The target is an archaeal DUF59 domain-containing protein, and the binder is a 122-residue nanobody. All structures and binding outcomes described here are computed rather than measured. Residues are numbered sequentially along each chain, without an antibody numbering scheme.

Target: MSRKKRDYAARNLARILKERTDPHGYPMNDEGIVRRLTISDEGDVKMWLKPKMAHCPCCLHDMLLLKEEIGSQRGVSSVKFKIVDIPGSEEWDAALS

Starting design: QVQLQESGGGLVQAGGSLRLSCAASGNIPSNARMGWYRQAPGKEREFVAGIIEFILTRYADSVKGRFTISRDNAKNTVYLQMNSLKPEDTAVYYCAVEQRGDDYYAPPTTYWGQGTQVTVSS

The two are predicted to dock like this:
């Protein structure tokens, strides 16, 4: 369950992020929103996200939907989001756990 | 240790195209950001484009729609396709690899190429 599983996860993640926009119309594969990304050989996905605004319920909801969609993909064993670069990131992290 | 070798620079007429390549030696983690910066004489080095994993891309506003970054992880190579070139794009273009540790807020370790000159004549 090594590099092949990771390759499926990476391809599925690329497709999802390229086709998806945030609630303000920005592409989700833009480093301005997804700041950092790791994918383990076991299919563990971790994403560091910066919401466009510190108080954006639509953005939070969209991230919950995104997490579920990524988690359902072949090759993905787990998904962890970490909110960065905004005040109140810990509240976002709790809502996305 | 990472060593970077750029190629593809040169002289081109305005409106023309160039494709830069940057081959990296050694193992580059897929989560490392590979990218391009440029520096015109008398100016600060500025970000042009970056890519993580082949998934996440970012472009400076001045090049969006004209430049495209891509990455071949199997070859440890990043490419910059530059279309609709303008005299303002004249600069030395540097390939960079930015590696980060576990702490998101810690600064990255950055490896630089030696640069390749791009000159766009009017």

In the starting design, CDR2 residues F54, I55 and L56 cover a hydrophobic target surface formed by helical A10, L13 and A14, together with V34 and L37. Binder T57 pairs its backbone with target loop residues N29 and E31. Around this patch, binder R33, E53 and R58 form salt bridges with target E31, R6 and D30, respectively. CDR3 lies against the target strand carrying R35 and R36, with binder Y104 reaching across to target W48, V84 and D85. Each variant is compared with the baseline, the best design so far.

## Variant 1: F54S+R100H

The F54S+R100H variant is predicted to associate with the target about as readily as the baseline. In CDR2, serine gives up the packing of F54 on target A10 and A14. In CDR3, H100 still lies against target R36 and adds a hydrogen bond to it. A loss and a gain may offset each other. The baseline stands.

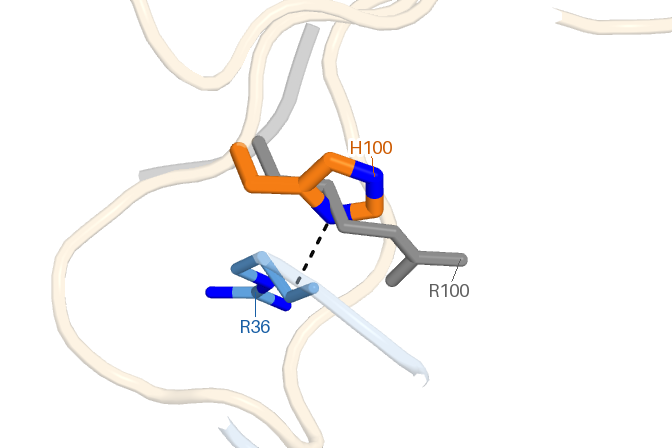
R100H beside target R36, with the old side chain in gray, the new one in orange and the target in blue. The close-ups each come from a single predicted structure, whose polar contacts are dashed; the text goes by what most predictions agree on, which may be fewer bonds.

## Variant 2: T57V+Y104R

For T57V+Y104R, predicted affinity falls sharply, and no reliable pose emerges. Binder Y104 had hydrogen-bonded to target R35 and D85 while packing on both and on R36, W48 and V84. Arginine would replace that ring with a positive charge beside two target arginines, a plausible liability. T57V may also contribute, although the hydrogen bonds at that position use the backbone.

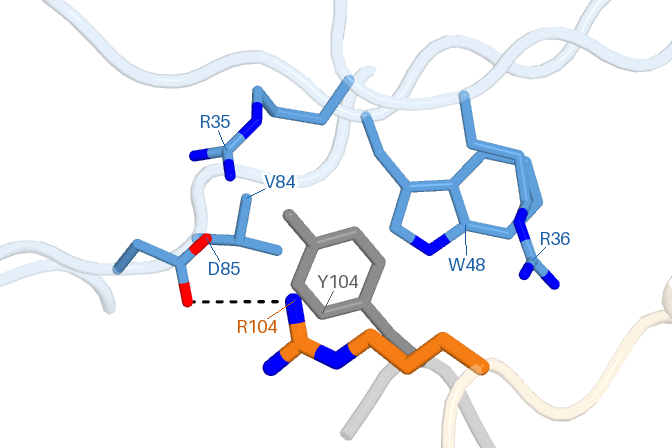
Y104R with target R35, R36, W48, V84 and D85.

## Variant 3: I52K+G101S

I52K+G101S is predicted to disfavor binding. In CDR2, K52 trades packing on target E31 for a hydrogen bond to the backbone of target V34, while S101 keeps the CDR3 backbone bond to target R36. Binder T57 loses its pairing with target N29, which may outweigh the new bond.

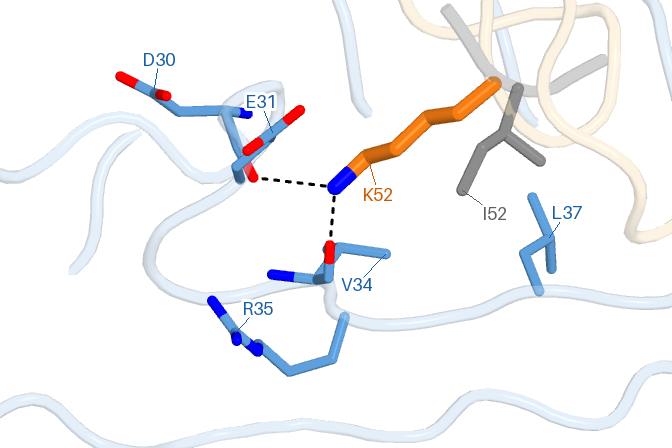
I52K with target D30, E31, V34, R35 and L37.

## Variant 4: P29F+I52R

Relative to the baseline, P29F+I52R is expected to bind worse. CDR1 position 29 makes no steady contact before or after. R52 leaves target E31 and hydrogen-bonds to the backbone of target V34 and R35. Meanwhile, binder S30 and E53 both release target R6, and F54 loses target A14, suggesting a weakened hold on the helix.

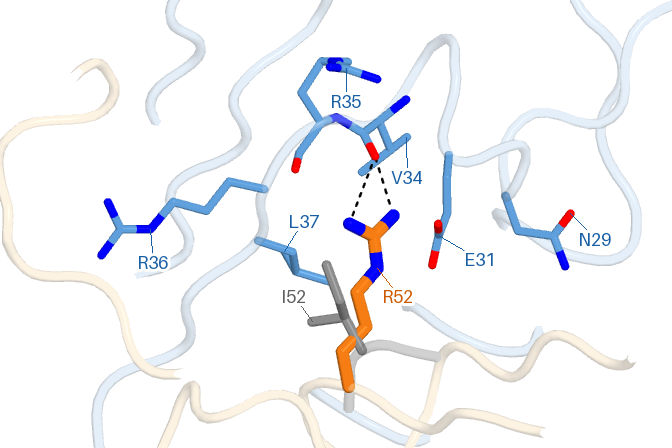
I52R with target N29, E31, V34, R35, R36 and L37.

## Variant 5: L56R+Y104W

With L56R+Y104W, the binder is predicted to associate far less readily, and its placement is uncertain. Arginine introduces charge where L56 packed on target N29, V34 and L37. Tryptophan is bulkier than Y104 and lacks its hydroxyl, so it may fit poorly between target R35 and D85. Either mutation could be responsible.

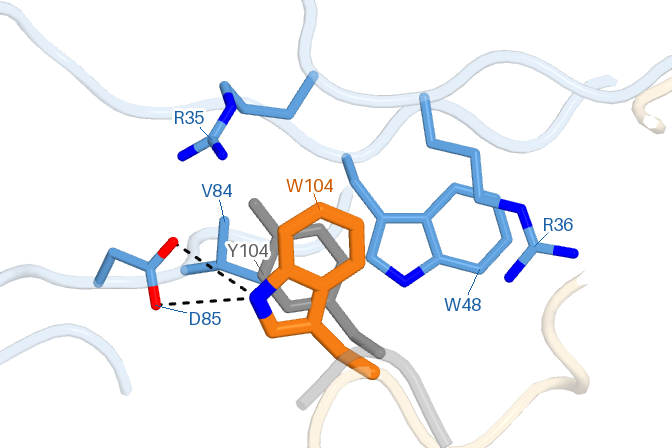
Y104W with target R35, R36, W48, V84 and D85.

## Variant 6: R33K+L56W

R33K+L56W lowers the computed affinity, and the binder adopts a different pose. The shorter K33 in CDR1 loses the salt bridge to target E31. W56 keeps target L37 but leaves N29 and V34 for the helical residues L13, A14 and L17. The large ring finds hydrophobic partners, apparently at the expense of the original arrangement.

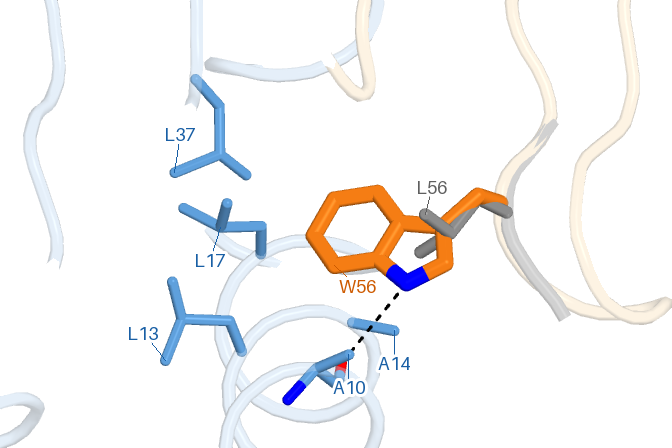
L56W with target A10, L13, A14, L17 and L37, with the old binder laid onto the new pose.

## Variant 7: S30T+G101P

S30T+G101P has a roughly neutral predicted influence on binding. T30 only grazes target R6, to which S30 had hydrogen-bonded, suggesting that this bond contributes little. P101 preserves the backbone bond to target R36, so the loop appears to tolerate a more rigid residue here. Neither mutation is kept.

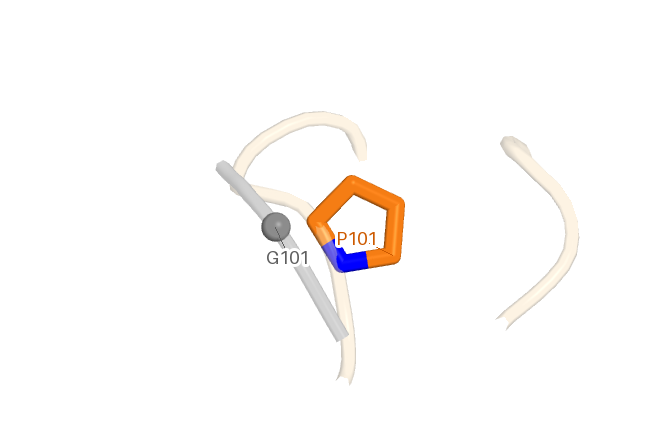
G101P, with no target residue near enough to be drawn.

## Variant 8: S30W+R58Q

Compared with the baseline, S30W+R58Q is expected to bind about the same. W30 rests against target R6 in place of a hydrogen bond. Q58 gives up the salt bridge to target D30, but removes a positive charge near target R35 and bonds to that residue's backbone. Binder K64 gains a bond to the target D30 backbone, while T57 loses its pairing with target N29. These exchanges seem to balance, and the baseline is unchanged.

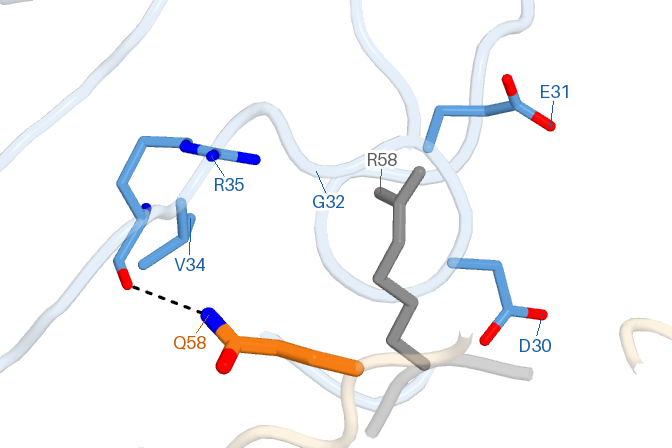
R58Q with target D30, E31, G32, V34 and R35.

## Variant 9: S30D+E53S

The S30D+E53S variant associates about as readily as the baseline in the prediction, and is not adopted. Binder D30 gains a salt bridge to target R6, while S53 surrenders one and bonds to the backbone of target L37. The acidic partner of R6 effectively moves from CDR2 to CDR1, which may explain the even result.

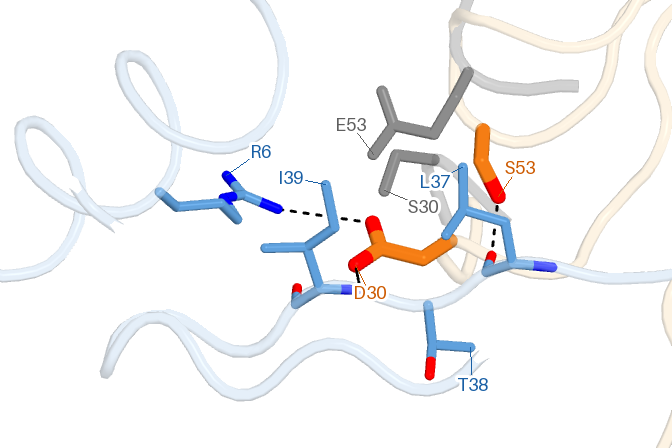
E53S and S30D with target R6, L37, T38 and I39.

## Variant 10: L56E+Y104F

Predicted affinity drops steeply with L56E+Y104F, and the binder docks differently. E56 leaves the patch at target V34 and L37 for a salt bridge with R6, close to the like-charged target D7. F104 abandons the tyrosine's site and packs on target Y8 and R74. A carboxylate on a hydrophobic surface and a missing hydroxyl could both destabilize the original pose.

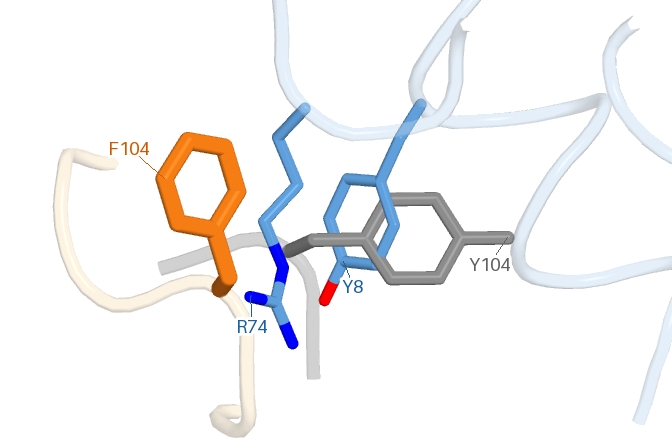
Y104F with target Y8 and R74, with the old binder laid onto the new pose.

## Variant 11: L56S+Y105P

L56S+Y105P is predicted to strongly disfavor binding and yields no dependable pose. Serine is too small to reproduce the leucine's packing on target V34 and L37. Proline cannot donate a hydrogen bond as Y105 could to the backbone of target D85, and it may distort CDR3 beside Y104.

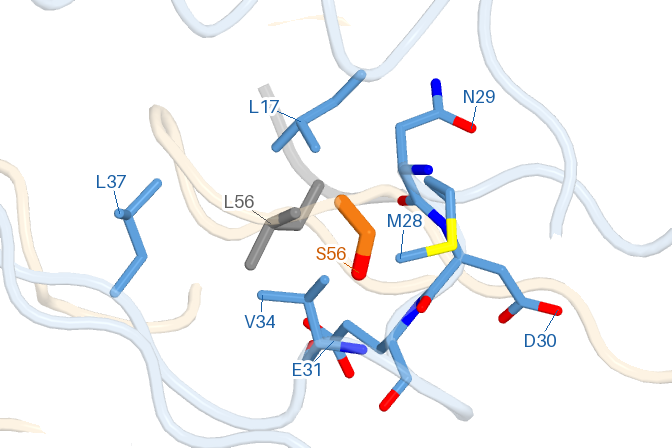
L56S with target M28, N29, E31, V34 and L37, with the variant laid onto the earlier design's pose.

## Variant 12: S30D+T57L

Relative to the baseline, S30D+T57L is expected to bind better, and it becomes the new baseline. Binder D30 replaces a single hydrogen bond with salt bridges to target R3 and R6. L57 maintains the backbone pairing with target N29 and E31. Unlike in variant 9, E53 remains, so added negative charge facing the basic helix is a plausible explanation, although T57L may share the credit.

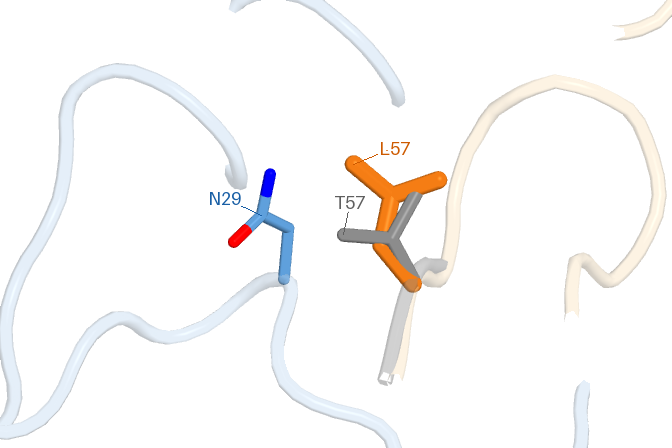
T57L beside target N29.

## Variant 13: I52R+L56K

The I52R+L56K variant is predicted to associate more readily than the baseline, in a shifted pose, and is carried forward. R52 exchanges packing on target E31 for bonds to the backbone of target V34 and R35. K56 leaves target V34, R36 and L37 and pairs its backbone with target N29.

Binder F54 now extends onto target L13, L37 and I39, while I55 withdraws from A10, A14 and L37. I52R made the same bonds in the unfavorable variant 4, so the gain may depend on this repacking, in which F54 takes over the hydrophobic patch.

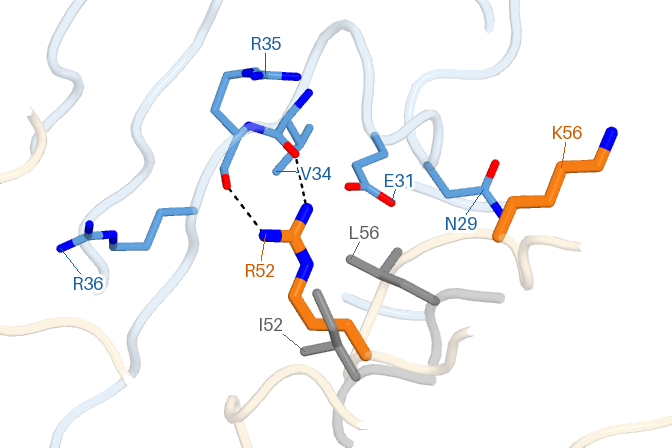
L56K and I52R with target N29, E31, V34, R35 and R36, with the old binder laid onto the new pose.

## Variant 14: R52K+F54Y

R52K+F54Y reduces the computed affinity greatly, leaving no credible pose. Lysine retains the charge of R52 but lacks the guanidinium group that can bridge the backbone of target V34 and R35. Tyrosine adds a hydroxyl where F54 sits among target A10, L13, A14, L37 and I39, a site that probably has little room for a polar group.

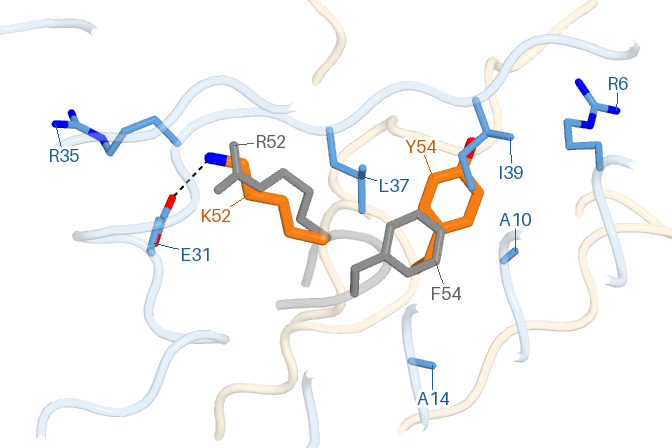
F54Y and R52K with target R6, A10, A14, E31, R35, L37 and I39.

## Variant 15: R52Q+F54V

R52Q+F54V is predicted to impair binding severely, and no pose can be assigned with confidence. Glutamine is shorter than R52 and uncharged, and valine cannot span the target patch covered by F54. Since F54S was tolerated in variant 1, any dependence on this ring probably arose with the shifted pose, though the mutation at position 52 could also explain the loss.

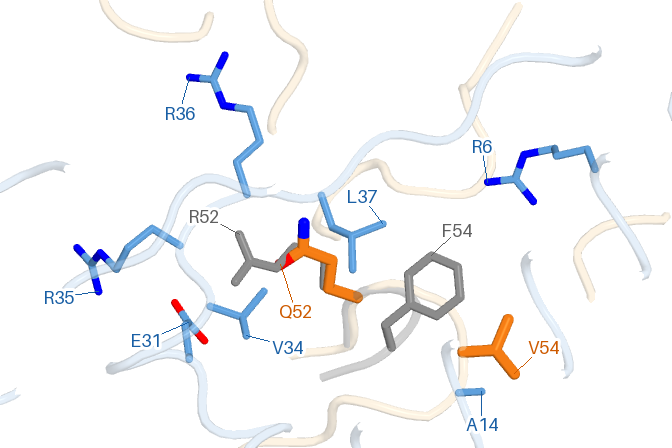
F54V and R52Q with target R6, A14, E31, V34, R35 and L37, with the variant laid onto the earlier design's pose.

## Variant 16: Y104F+Y105G

Compared with the baseline, Y104F+Y105G is expected to bind worse. F104 retains the packing on target R35, W48, V84 and D85 but loses the hydrogen bonds to R35 and D85. G105 loses the bond to the target D85 backbone. Binder R100 also approaches the like-charged target R35, and binder D30 releases target R3. Packing alone appears insufficient to replace these polar contacts.

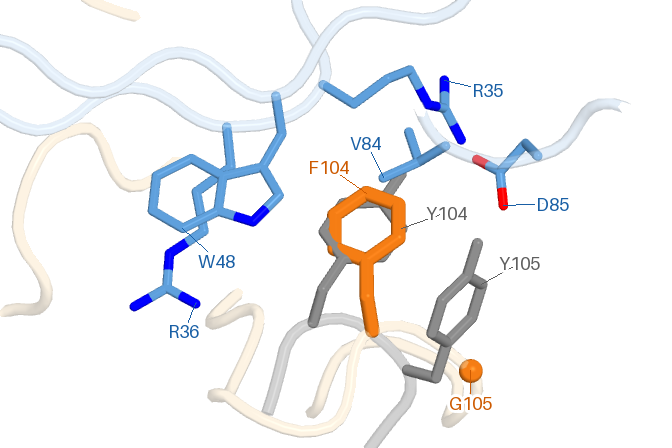
Y104F and Y105G with target R35, R36, W48, V84 and D85.

## Variant 17: P29F+I55F

With P29F+I55F, the binder is predicted to associate more readily than the baseline, and both mutations are kept. Binder F29 makes no steady contact. F55 packs on the same target residues as I55 (N29, E31 and V34), perhaps covering them more fully, and binder K56 gains packing on target D30. However, R52 loses its bond to target V34 and nears the positive R36, and binder R58 loses a salt bridge with target E31. The contacts do not clearly explain the gain.

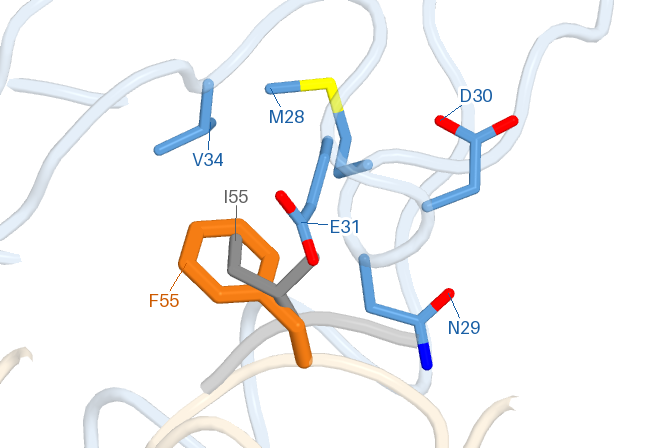
I55F with target M28, N29, D30, E31 and V34.

## What the predictions favor

The best design overall is variant 17, which carries P29F+S30D+I52R+I55F+L56K+T57L. It has a confidently modelled interface and is predicted to bind far better than the starting design.

Final design: QVQLQESGGGLVQAGGSLRLSCAASGNIFDNARMGWYRQAPGKEREFVAGIREFFKLRYADSVKGRFTISRDNAKNTVYLQMNSLKPEDTAVYYCAVEQRGDDYYAPPTTYWGQGTQVTVSS

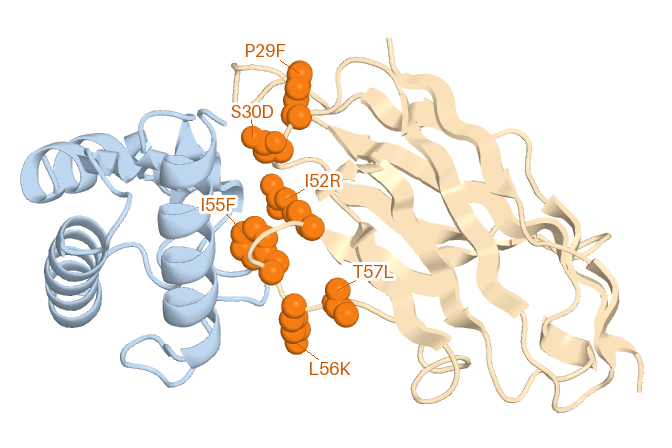
The whole final complex, with the target in pale blue, the binder in pale orange and side chains that differ from the start as orange spheres.

Because mutations come in pairs, preferences at individual positions remain inferences. The predictions favor acidic binder residues at 30 and 53, facing the target helix at R3 and R6, and arginines at 33 and 52, pairing with target E31. In the final pose, F54 fills the hydrophobic patch at target A10, L13, A14, L37 and I39, while F55 and the K56 backbone hold the loop around target N29. In CDR3, the backbone at 101 bonds to target R36, Y104 supplies both a ring and a hydroxyl at target R35, W48, V84 and D85, and Y105 bonds to the target D85 backbone.

The predictions argue against replacing Y104 or Y105, and against altering the R52 and F54 pair once the pose has shifted. Position 56 is sensitive to context: lysine succeeds alongside R52, whereas variants with arginine, tryptophan, glutamate or serine there all lose or change the pose and are predicted to bind worse.